A nanobody against a DUF3310 domain-containing protein

The surface this nanobody covers on its target, a DUF3310 domain-containing protein, is mostly helical, with acidic, hydrophobic and basic side chains lying close together. Nothing here has been assayed: every structure and every effect on binding is a model's prediction.

Target sequence: MYESEDRMVSHPDHYISETGMEVIDVIEAFTFDLKGIEAADTANIIKYACRWKKKNGIQDLEKILWYTQHLIDHLKKTEKVEEENK

Starting nanobody: EVQLVESGGGLVRAGGSLRLSCAASLRSPSISILSMGWFRQDPGKEREFVAAIRWRAGITSYPDSVKGRFTISKDNARNAVYLQMNNLKPEDTAVYYCAVRVFNPDLDYLRDYWGQGTQVTVSS

Here is the predicted structure of the unmutated complex.
């Protein structure tokens, strides 16, 4: 039985690990208990961390930085709102 | 990008059963479902988690109030979930909302979408 290079056609190579684990499975597992911006930013951080070397390189690393800062800013704003409501 | 269609609600006597259905219509082939689930809400109260299923892993979650009585299941081909509700109690009376979480890696977006709700009424 031959496995072609096309076995990755339905699963882009930059999202599949050497062991066959897919980025989407990691995202599903680690964002399930997160809400809103926390879930969205975490999903994108995971995506870019897993693919940068195979795809856009430094540009993907810059995306990680942007989404990380965006998440930090959101958490600080949420903390400030909770303090004001006390 | 996503529409949800709920069905299956109604009026049932205490001790009875109902099965809710919810199908997700995805308007882009790039969208992946991460999870689907059910919430319920009485007027004037906060929405309560009822059941969820992680789409790819198949892992289900329930609060203690419904464990053993409610079962969530999915149909991958139809992008649908079902909630089997057994041994219904008057306290289960609520509007039941289907929810789906999706991720589109091409557009960097993760969103939760909600159905319009279906009424479940359990009479004593």
């Amino acid at each position: 039985m031959y496995e072609s290079e096309d076995r990755m056609v339905s699963h882009p190579d930059h999202y599949i690990s050497e062991t066959g684990m897919e980025v989407i499975d990691v995202i599903e597992a680690f964002t399930f208990d997160l809400k809103g911006i926390e879930a969205a930013d975490t999903a994108n951080i995971i995506k870019y961390a897993c693919r940068w070397k195979k795809k856009n390189g430094i540009q993907d690393l810059e995306k990680i930085l942007w989404y990380t800062q965006h998440l930090i800013d959101h958490l600080k704003k949420t903390e400030k709102v909770e303090e004001e409501n006390k | 990008e996503v529409q949800l269609v709920e069905s299956g609600g109604g009026l049932v006597r205490a001790g009875g059963s109902l099965r809710l259905s919810c199908a997700a219509s995805l308007r882009s082939p790039s969208i992946s479902i991460l999870s689907m689930g059910w919430f319920r809400q009485d007027p004037g109260k906060e929405r309560e988690f009822v059941a969820a299923i992680r789409w790819r892993a198949g892992i289900t979650s329930y609060p203690d109030s419904v464990k053993g009585r409610f079962t969530i299941s999915k149909d991958n081909a139809r992008n649908a979930v079902y909630l089997q509700m057994n041994n219904l109690k008057p306290e289960d009376t609520a509007v039941y909302y289907c929810a789906v979480r999706v991720f589109n890696p091409d557009l960097d977006y993760l969103r939760d979408y909600w159905g319009q709700g279906t009424q479940v009424t359990v009479s004593s």

Residues are numbered sequentially along each chain, without an antibody numbering scheme. Every mutation is in the binder, and each mutant is compared with the parent sequence, the best design up to that point.

1. Does binding get worse or better with Arg56 to Lys? Much worse, most likely. Arg56, in CDR2, forms salt bridges with the target's Glu22 and Asp25, lies against Ile24 and makes a backbone hydrogen bond to Glu28. The mutant cannot be placed reliably. Lysine keeps the charge, so arginine's reach and broad guanidinium group probably matter too.

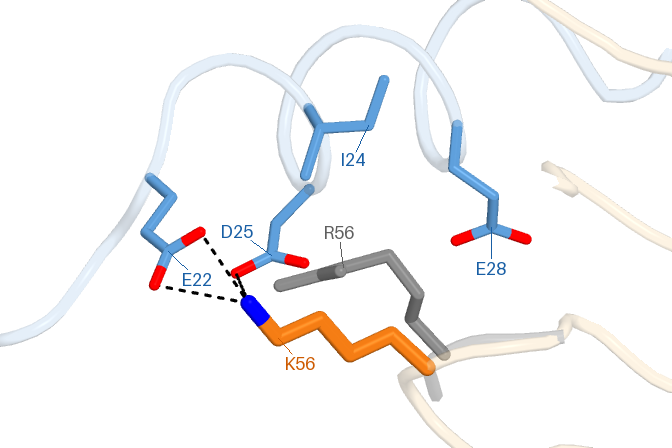
Arg56 to Lys beside Glu22, Ile24, Asp25 and Glu28, with the old side chain gray, the new one orange and the target's residues blue. Only one of the repeated predictions is pictured each time, with dashes for its possible hydrogen bonds; the text follows the consensus of the predictions, so the two can differ.

2. Is the nanobody a worse binder after Leu34 to His? Yes, it is predicted to bind far worse. This CDR1 leucine rests on the target's Ile24, Ile27 and Glu28. No trustworthy complex emerges with histidine, whose polar ring may suit the isoleucines poorly.

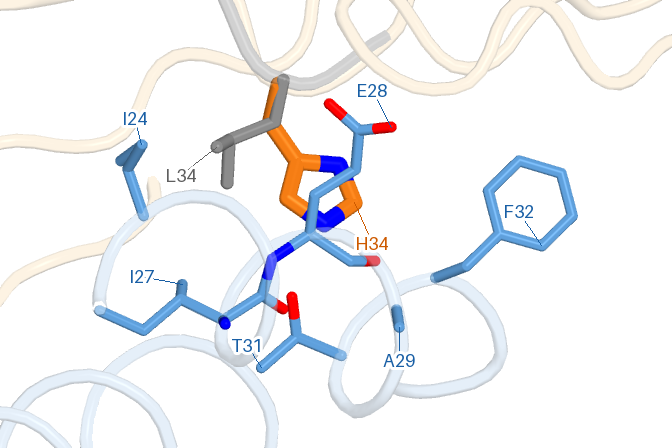
Leu34 to His, overlaid on the parent's pose, near the target's Ile24, Ile27 and Glu28.

3. True or false: the Arg101 to Glu mutant binds less tightly than the parent sequence. True, and by a wide predicted margin. From CDR3, Arg101 hydrogen-bonds to the backbone of the target's Thr31 and Leu34. Glutamate cannot donate to backbone carbonyls, which may explain why the mutant's position is uncertain.

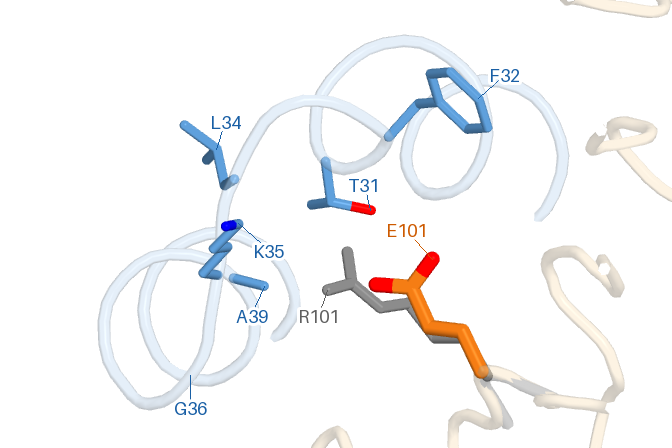
Arg101 to Glu, overlaid on the parent's pose, near the target's Thr31, Phe32 and Leu34.

4. Do Arg101 to Ser and Asp108 to Gly together disrupt association? Yes, severely, in the model, which settles on no dependable pose. Besides shortening residue 101, this removes a CDR3 carboxylate that pairs with the target's Lys47 and hydrogen-bonds to Tyr48 and Tyr67. Either loss could be responsible.

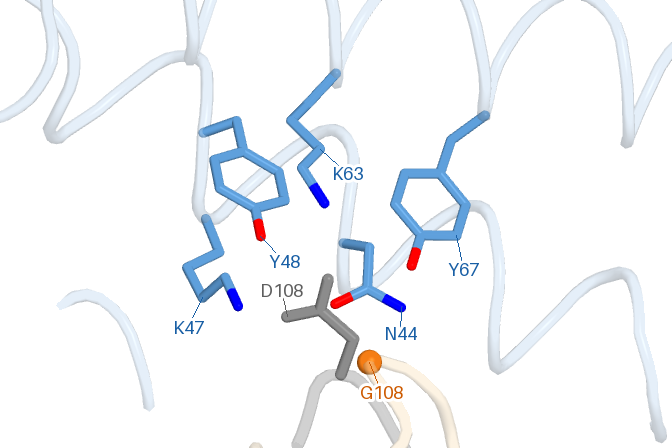
Asp108 to Gly, overlaid on the parent's pose, near the target's Asn44, Lys47, Tyr48 and Tyr67.

5. Could Phe103 to Trp give a tighter hold? Yes, a tighter hold is predicted. Phe103, in CDR3, sits against the target's Ile24, Ile27, Ala43 and Lys47; tryptophan trades Ala43 for Val23. The binder's Leu110 gains Thr31 and Ala43, while its Ser32 leaves Ile24 and its Leu34 leaves Ile27. The larger ring plausibly fills this hydrophobic patch better. This mutant becomes the parent sequence.

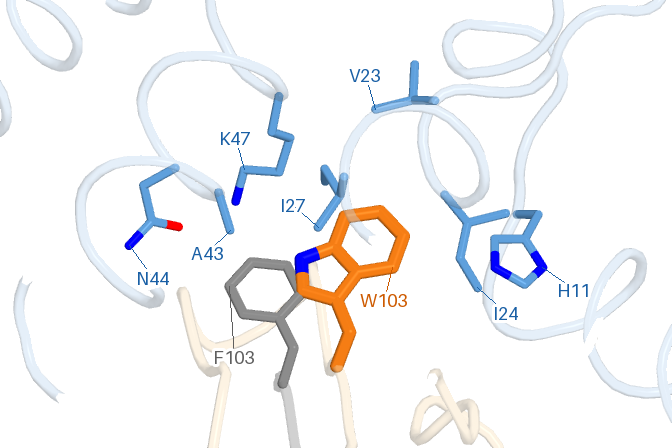
Phe103 to Trp among the target's Val23, Ile24, Ile27, Ala43 and Lys47.

6. Is binding worse or better with Pro105 to Asp plus Asp108 to Met? Far worse, most likely. Pro105, in CDR3, touches the target's Tyr15 and makes a backbone hydrogen bond to Lys47; in a shifted pose, Asp105 has only a salt bridge to Lys47. Met108 keeps a backbone hydrogen bond to Asn44 but merely leans on Lys47 and Tyr48, losing the carboxylate's bonds. This mutant alone cannot apportion the damage.

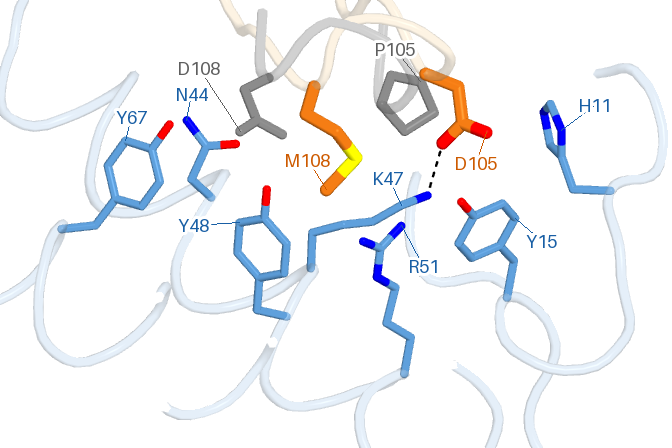
Pro105 to Asp and Asp108 to Met near the target's Tyr15, Asn44, Lys47, Tyr48 and Tyr67.

7. Does Pro105 to Asp on its own make a worse binder? No, it is predicted to bind better. The pose shifts, and aspartate keeps proline's contacts while adding a hydrogen bond to the target's Tyr15 and a salt bridge to Lys47. A carboxylate seems well matched to that hydroxyl and amine, and the previous loss now points to Met108. Asp105 joins Trp103 in the parent sequence.

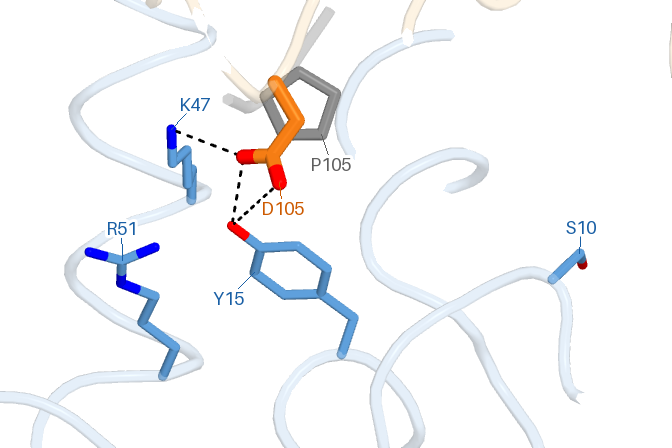
Pro105 to Asp beside the target's Tyr15, Lys47 and Arg51.

8. True or false: Asp105 to Phe loosens binding. True, it is expected to bind much less tightly. The ring touches the target's His11, Tyr15 and Ile24 but gives up the Tyr15 hydrogen bond and Lys47 salt bridge. As the pose moves, the binder's Trp103 leaves Ile24, and Asp108 loses its bonds to Tyr67 and to Lys63, which it also reaches in this parent. Extra bulk apparently cannot repay those losses.

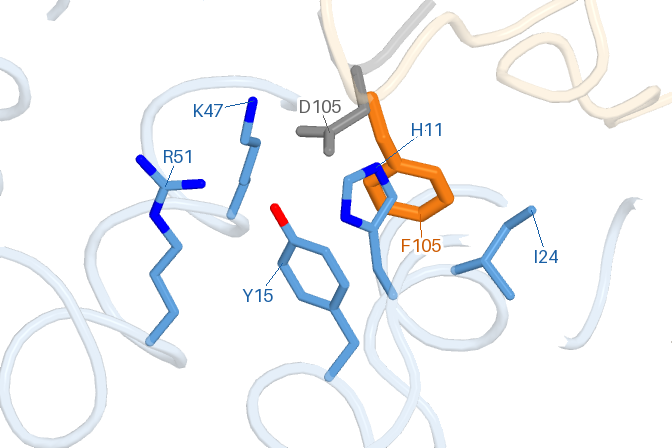
Asp105 to Phe near the target's His11, Tyr15, Ile24 and Lys47.

9. Do Arg56 to Tyr and Asp108 to Pro disrupt association? Yes, the predicted disruption is large, with no credible placement of the binder. The mutations remove the charges facing the target's Glu22 and Asp25 on one side and Lys47 and Lys63 on the other. Their effects cannot be separated here.

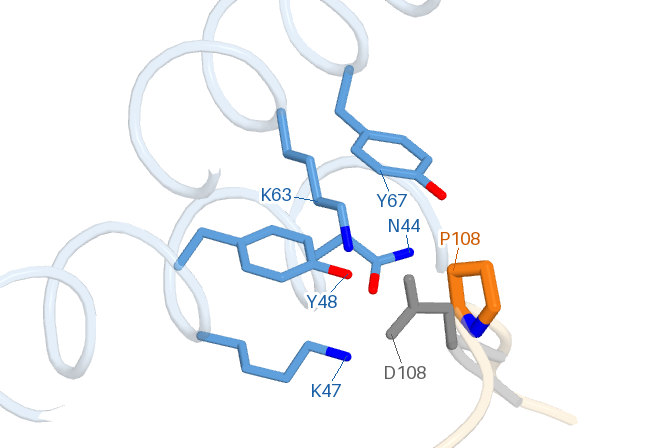
Asp108 to Pro near the target's Asn44, Lys47, Tyr48, Lys63 and Tyr67.

10. Could Leu34 to Gly tighten the hold? No, the modelled hold is far looser and the pose unreliable. Glycine leaves no side chain to cover the target's Ile24 and Glu28. Taken with the histidine mutant, this suggests that the position needs nonpolar bulk.

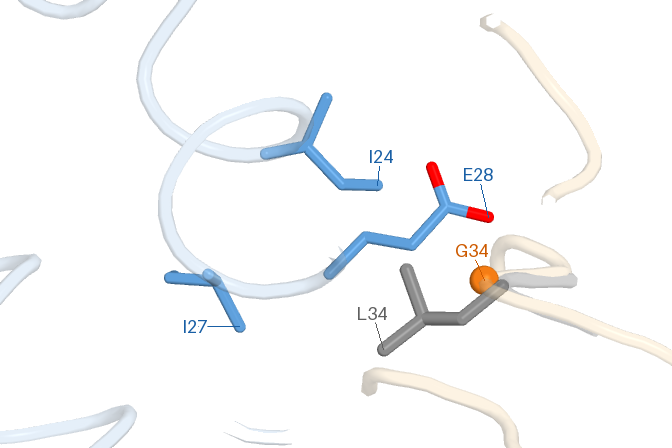
Leu34 to Gly beside the target's Ile24, Ile27 and Glu28.

11. Which way does binding go with Asp105 to Ser? Worse, most likely. Serine retains the backbone hydrogen bond to the target's Lys47 but loses the salt bridge and all contact with Tyr15. Being small and polar does not appear to be enough.

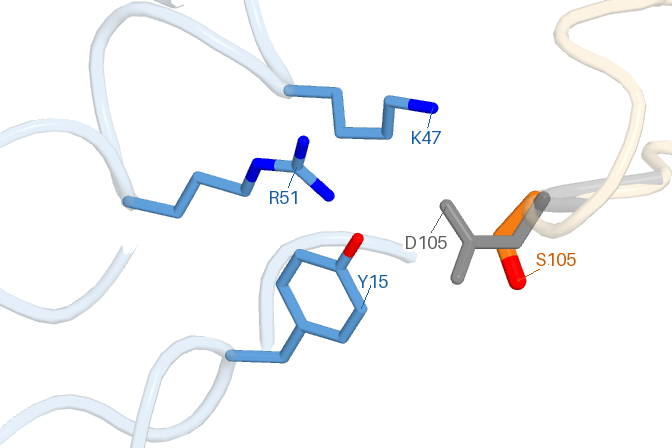
Asp105 to Ser near the target's Tyr15, Lys47 and Arg51.

12. Is the nanobody a worse binder after Arg56 to Gln? Yes, far worse by prediction, and its position on the target is unresolved. Glutamine can donate hydrogen bonds, but it is shorter and cannot form salt bridges with the target's Glu22 and Asp25. As with lysine, offering part of arginine's chemistry seems insufficient.

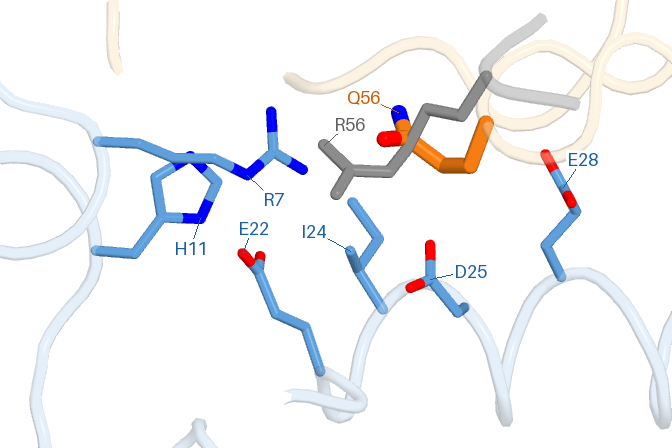
Arg56 to Gln near the target's Glu22, Ile24, Asp25 and Glu28.

13. True or false: the Asp105 to Gly mutant binds less tightly. True, according to the model. Glycine makes only a backbone hydrogen bond to the target's Tyr15, and the binder's Asp108 loses its backbone bond to Asn44. The missing carboxylate is the likely cause, perhaps compounded by a more flexible loop.

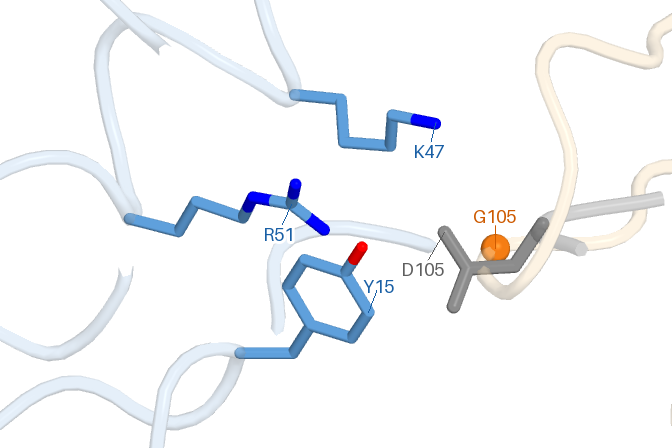
Asp105 to Gly near the target's Tyr15, Lys47 and Arg51.

14. Does Asp108 to Pro alone disrupt association? Yes, association is predicted to weaken. Proline just touches the target's Lys47, giving up the salt bridges and the hydrogen bonds to Asn44, Tyr48 and Tyr67. The binder's Trp103 picks up Ala43, apparently too little to compensate. The drop is milder than in mutant 9, suggesting that Tyr56 adds harm there.

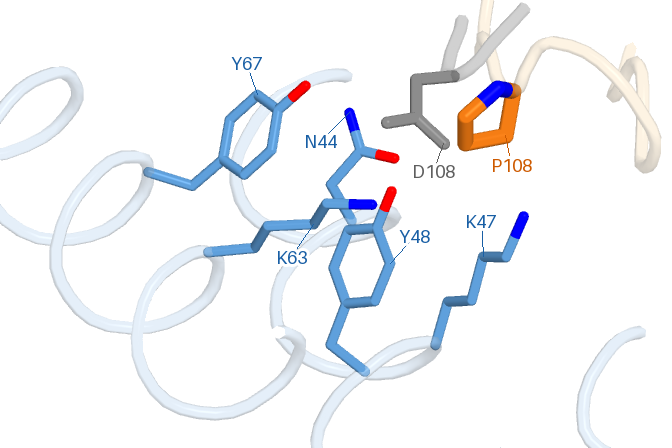
Asp108 to Pro among the target's Asn44, Lys47, Tyr48, Lys63 and Tyr67.

15. Could Ser35 to Gly with Trp103 to Tyr give a tighter hold? Yes, a tighter one is expected. Ser35, in CDR1, only grazes the target's Phe32, and glycine has no lasting contact. Tyr103 gives up tryptophan's contact with Tyr15 in this parent, but keeps Ile24 and Ile27, adds Ala43 and hydrogen-bonds to Asn44 and Lys47. The binder's Ser32 and Leu34 regain their isoleucine contacts, though Arg54 and Asp108 lose salt bridges to Glu28 and Lys63, respectively. A ring with a polar tip is an attractive explanation, but neither mutation is tested alone. Both enter the parent sequence.

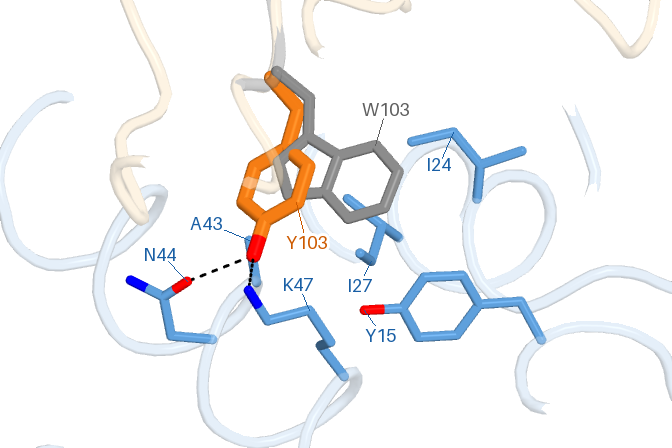
Trp103 to Tyr among the target's Ile24, Ile27, Ala43, Asn44 and Lys47.

16. Does binding get worse or better with Arg54 to Gly? Worse, most likely. This CDR2 arginine lies against the target's Phe32, whereas glycine only brushes Glu28. The long side chain probably helps by covering that aromatic ring.

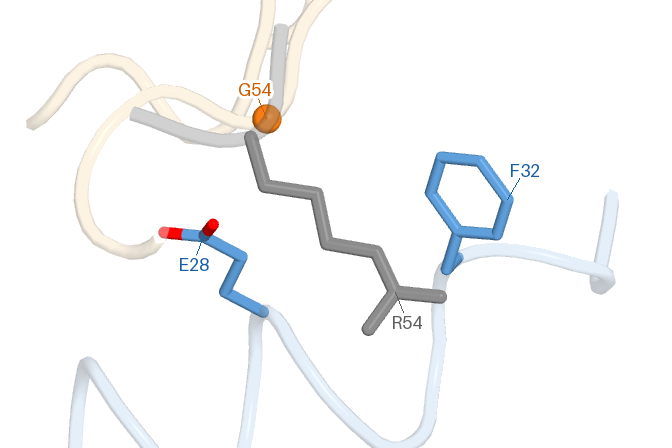
Arg54 to Gly beside the target's Glu28 and Phe32.

17. Does Arg101 to Glu make a worse binder of the present parent sequence? Yes, a much worse one is predicted, again without a reliable pose. Arginine still bonds to the backbone of the target's Thr31 and Leu34, and the changes elsewhere do not seem to make it dispensable.

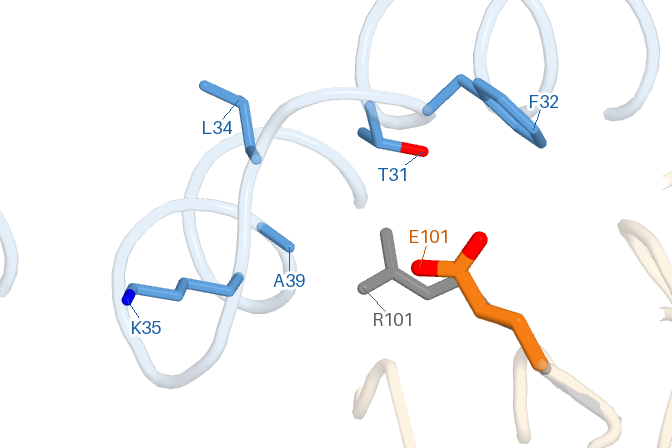
Arg101 to Glu, overlaid on the parent's pose, near the target's Thr31, Leu34 and Lys35.

18. True or false: Tyr103 to Glu with Asp108 to Pro weakens binding. True, and greatly, in a prediction that leaves the binder's placement in doubt. A charge replaces the ring over the target's Ile24 and Ile27, while the carboxylate facing Lys47 disappears. Pro108 alone costs less in an earlier parent, so Glu103 probably contributes.

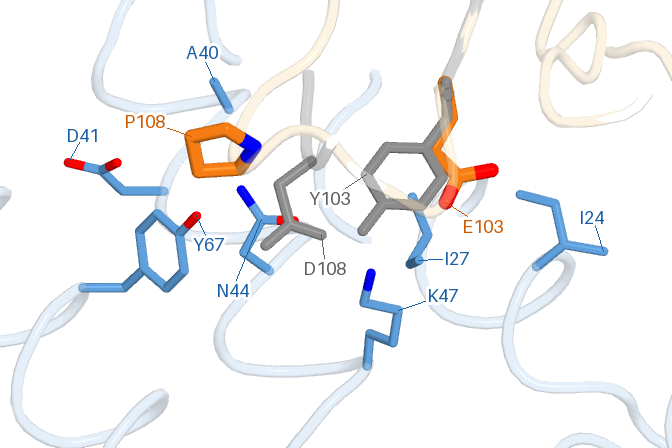
Tyr103 to Glu and Asp108 to Pro, overlaid on the parent's pose, near the target's Ile24, Ile27, Asn44 and Lys47.

19. Does Arg56 to Tyr by itself disrupt association? Yes, the computed disruption is severe. Tyrosine rests against the target's Asp25 and Glu28, but the salt bridges, the Ile24 contact and the backbone hydrogen bond to Glu28 all go. A neutral ring seems a poor partner for this acidic cluster.

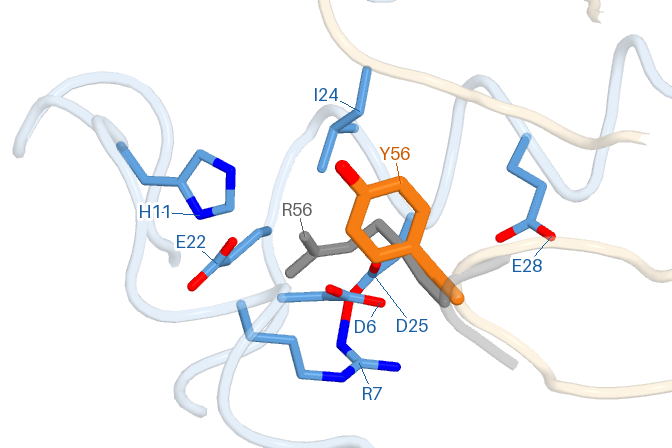
Arg56 to Tyr near the target's Glu22, Ile24, Asp25 and Glu28.

The best design overall is mutant 15, which differs from the start by Ser35 to Gly, Phe103 to Tyr and Pro105 to Asp. It is predicted to bind far better than the starting nanobody, and its interface is modelled with confidence.

Final nanobody: EVQLVESGGGLVRAGGSLRLSCAASLRSPSISILGMGWFRQDPGKEREFVAAIRWRAGITSYPDSVKGRFTISKDNARNAVYLQMNNLKPEDTAVYYCAVRVYNDDLDYLRDYWGQGTQVTVSS

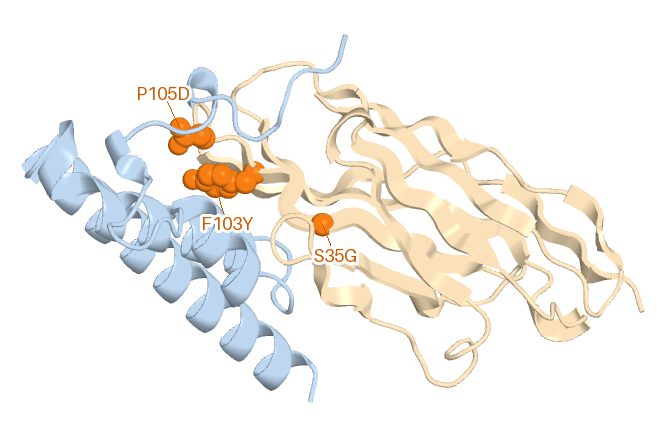
The whole final complex, with the target pale blue, the binder pale orange and the side chains that differ from the start as orange spheres.

So what does this target want from a binder? The predictions favor arginine at binder position 56, facing the target's Glu22 and Asp25, and at 101, bonding to the backbone of Thr31 and Leu34. Arginine at 54 helps, apparently by covering Phe32. Over the target's Ile24 and Ile27, they favor leucine at 34 and an aromatic ring at 103: tryptophan improves on phenylalanine, and tyrosine, tested only alongside Gly35, does best while also bonding to Asn44 and Lys47. Around the target's Lys47, they favor aspartates at 105 and 108, the first also engaging Tyr15 and the second Tyr48 and Tyr67.

They argue against replacing Arg56, even with lysine, against an acid at 101, against histidine or glycine at 34, and against trading either aspartate for any of the neutral residues tried, large or small.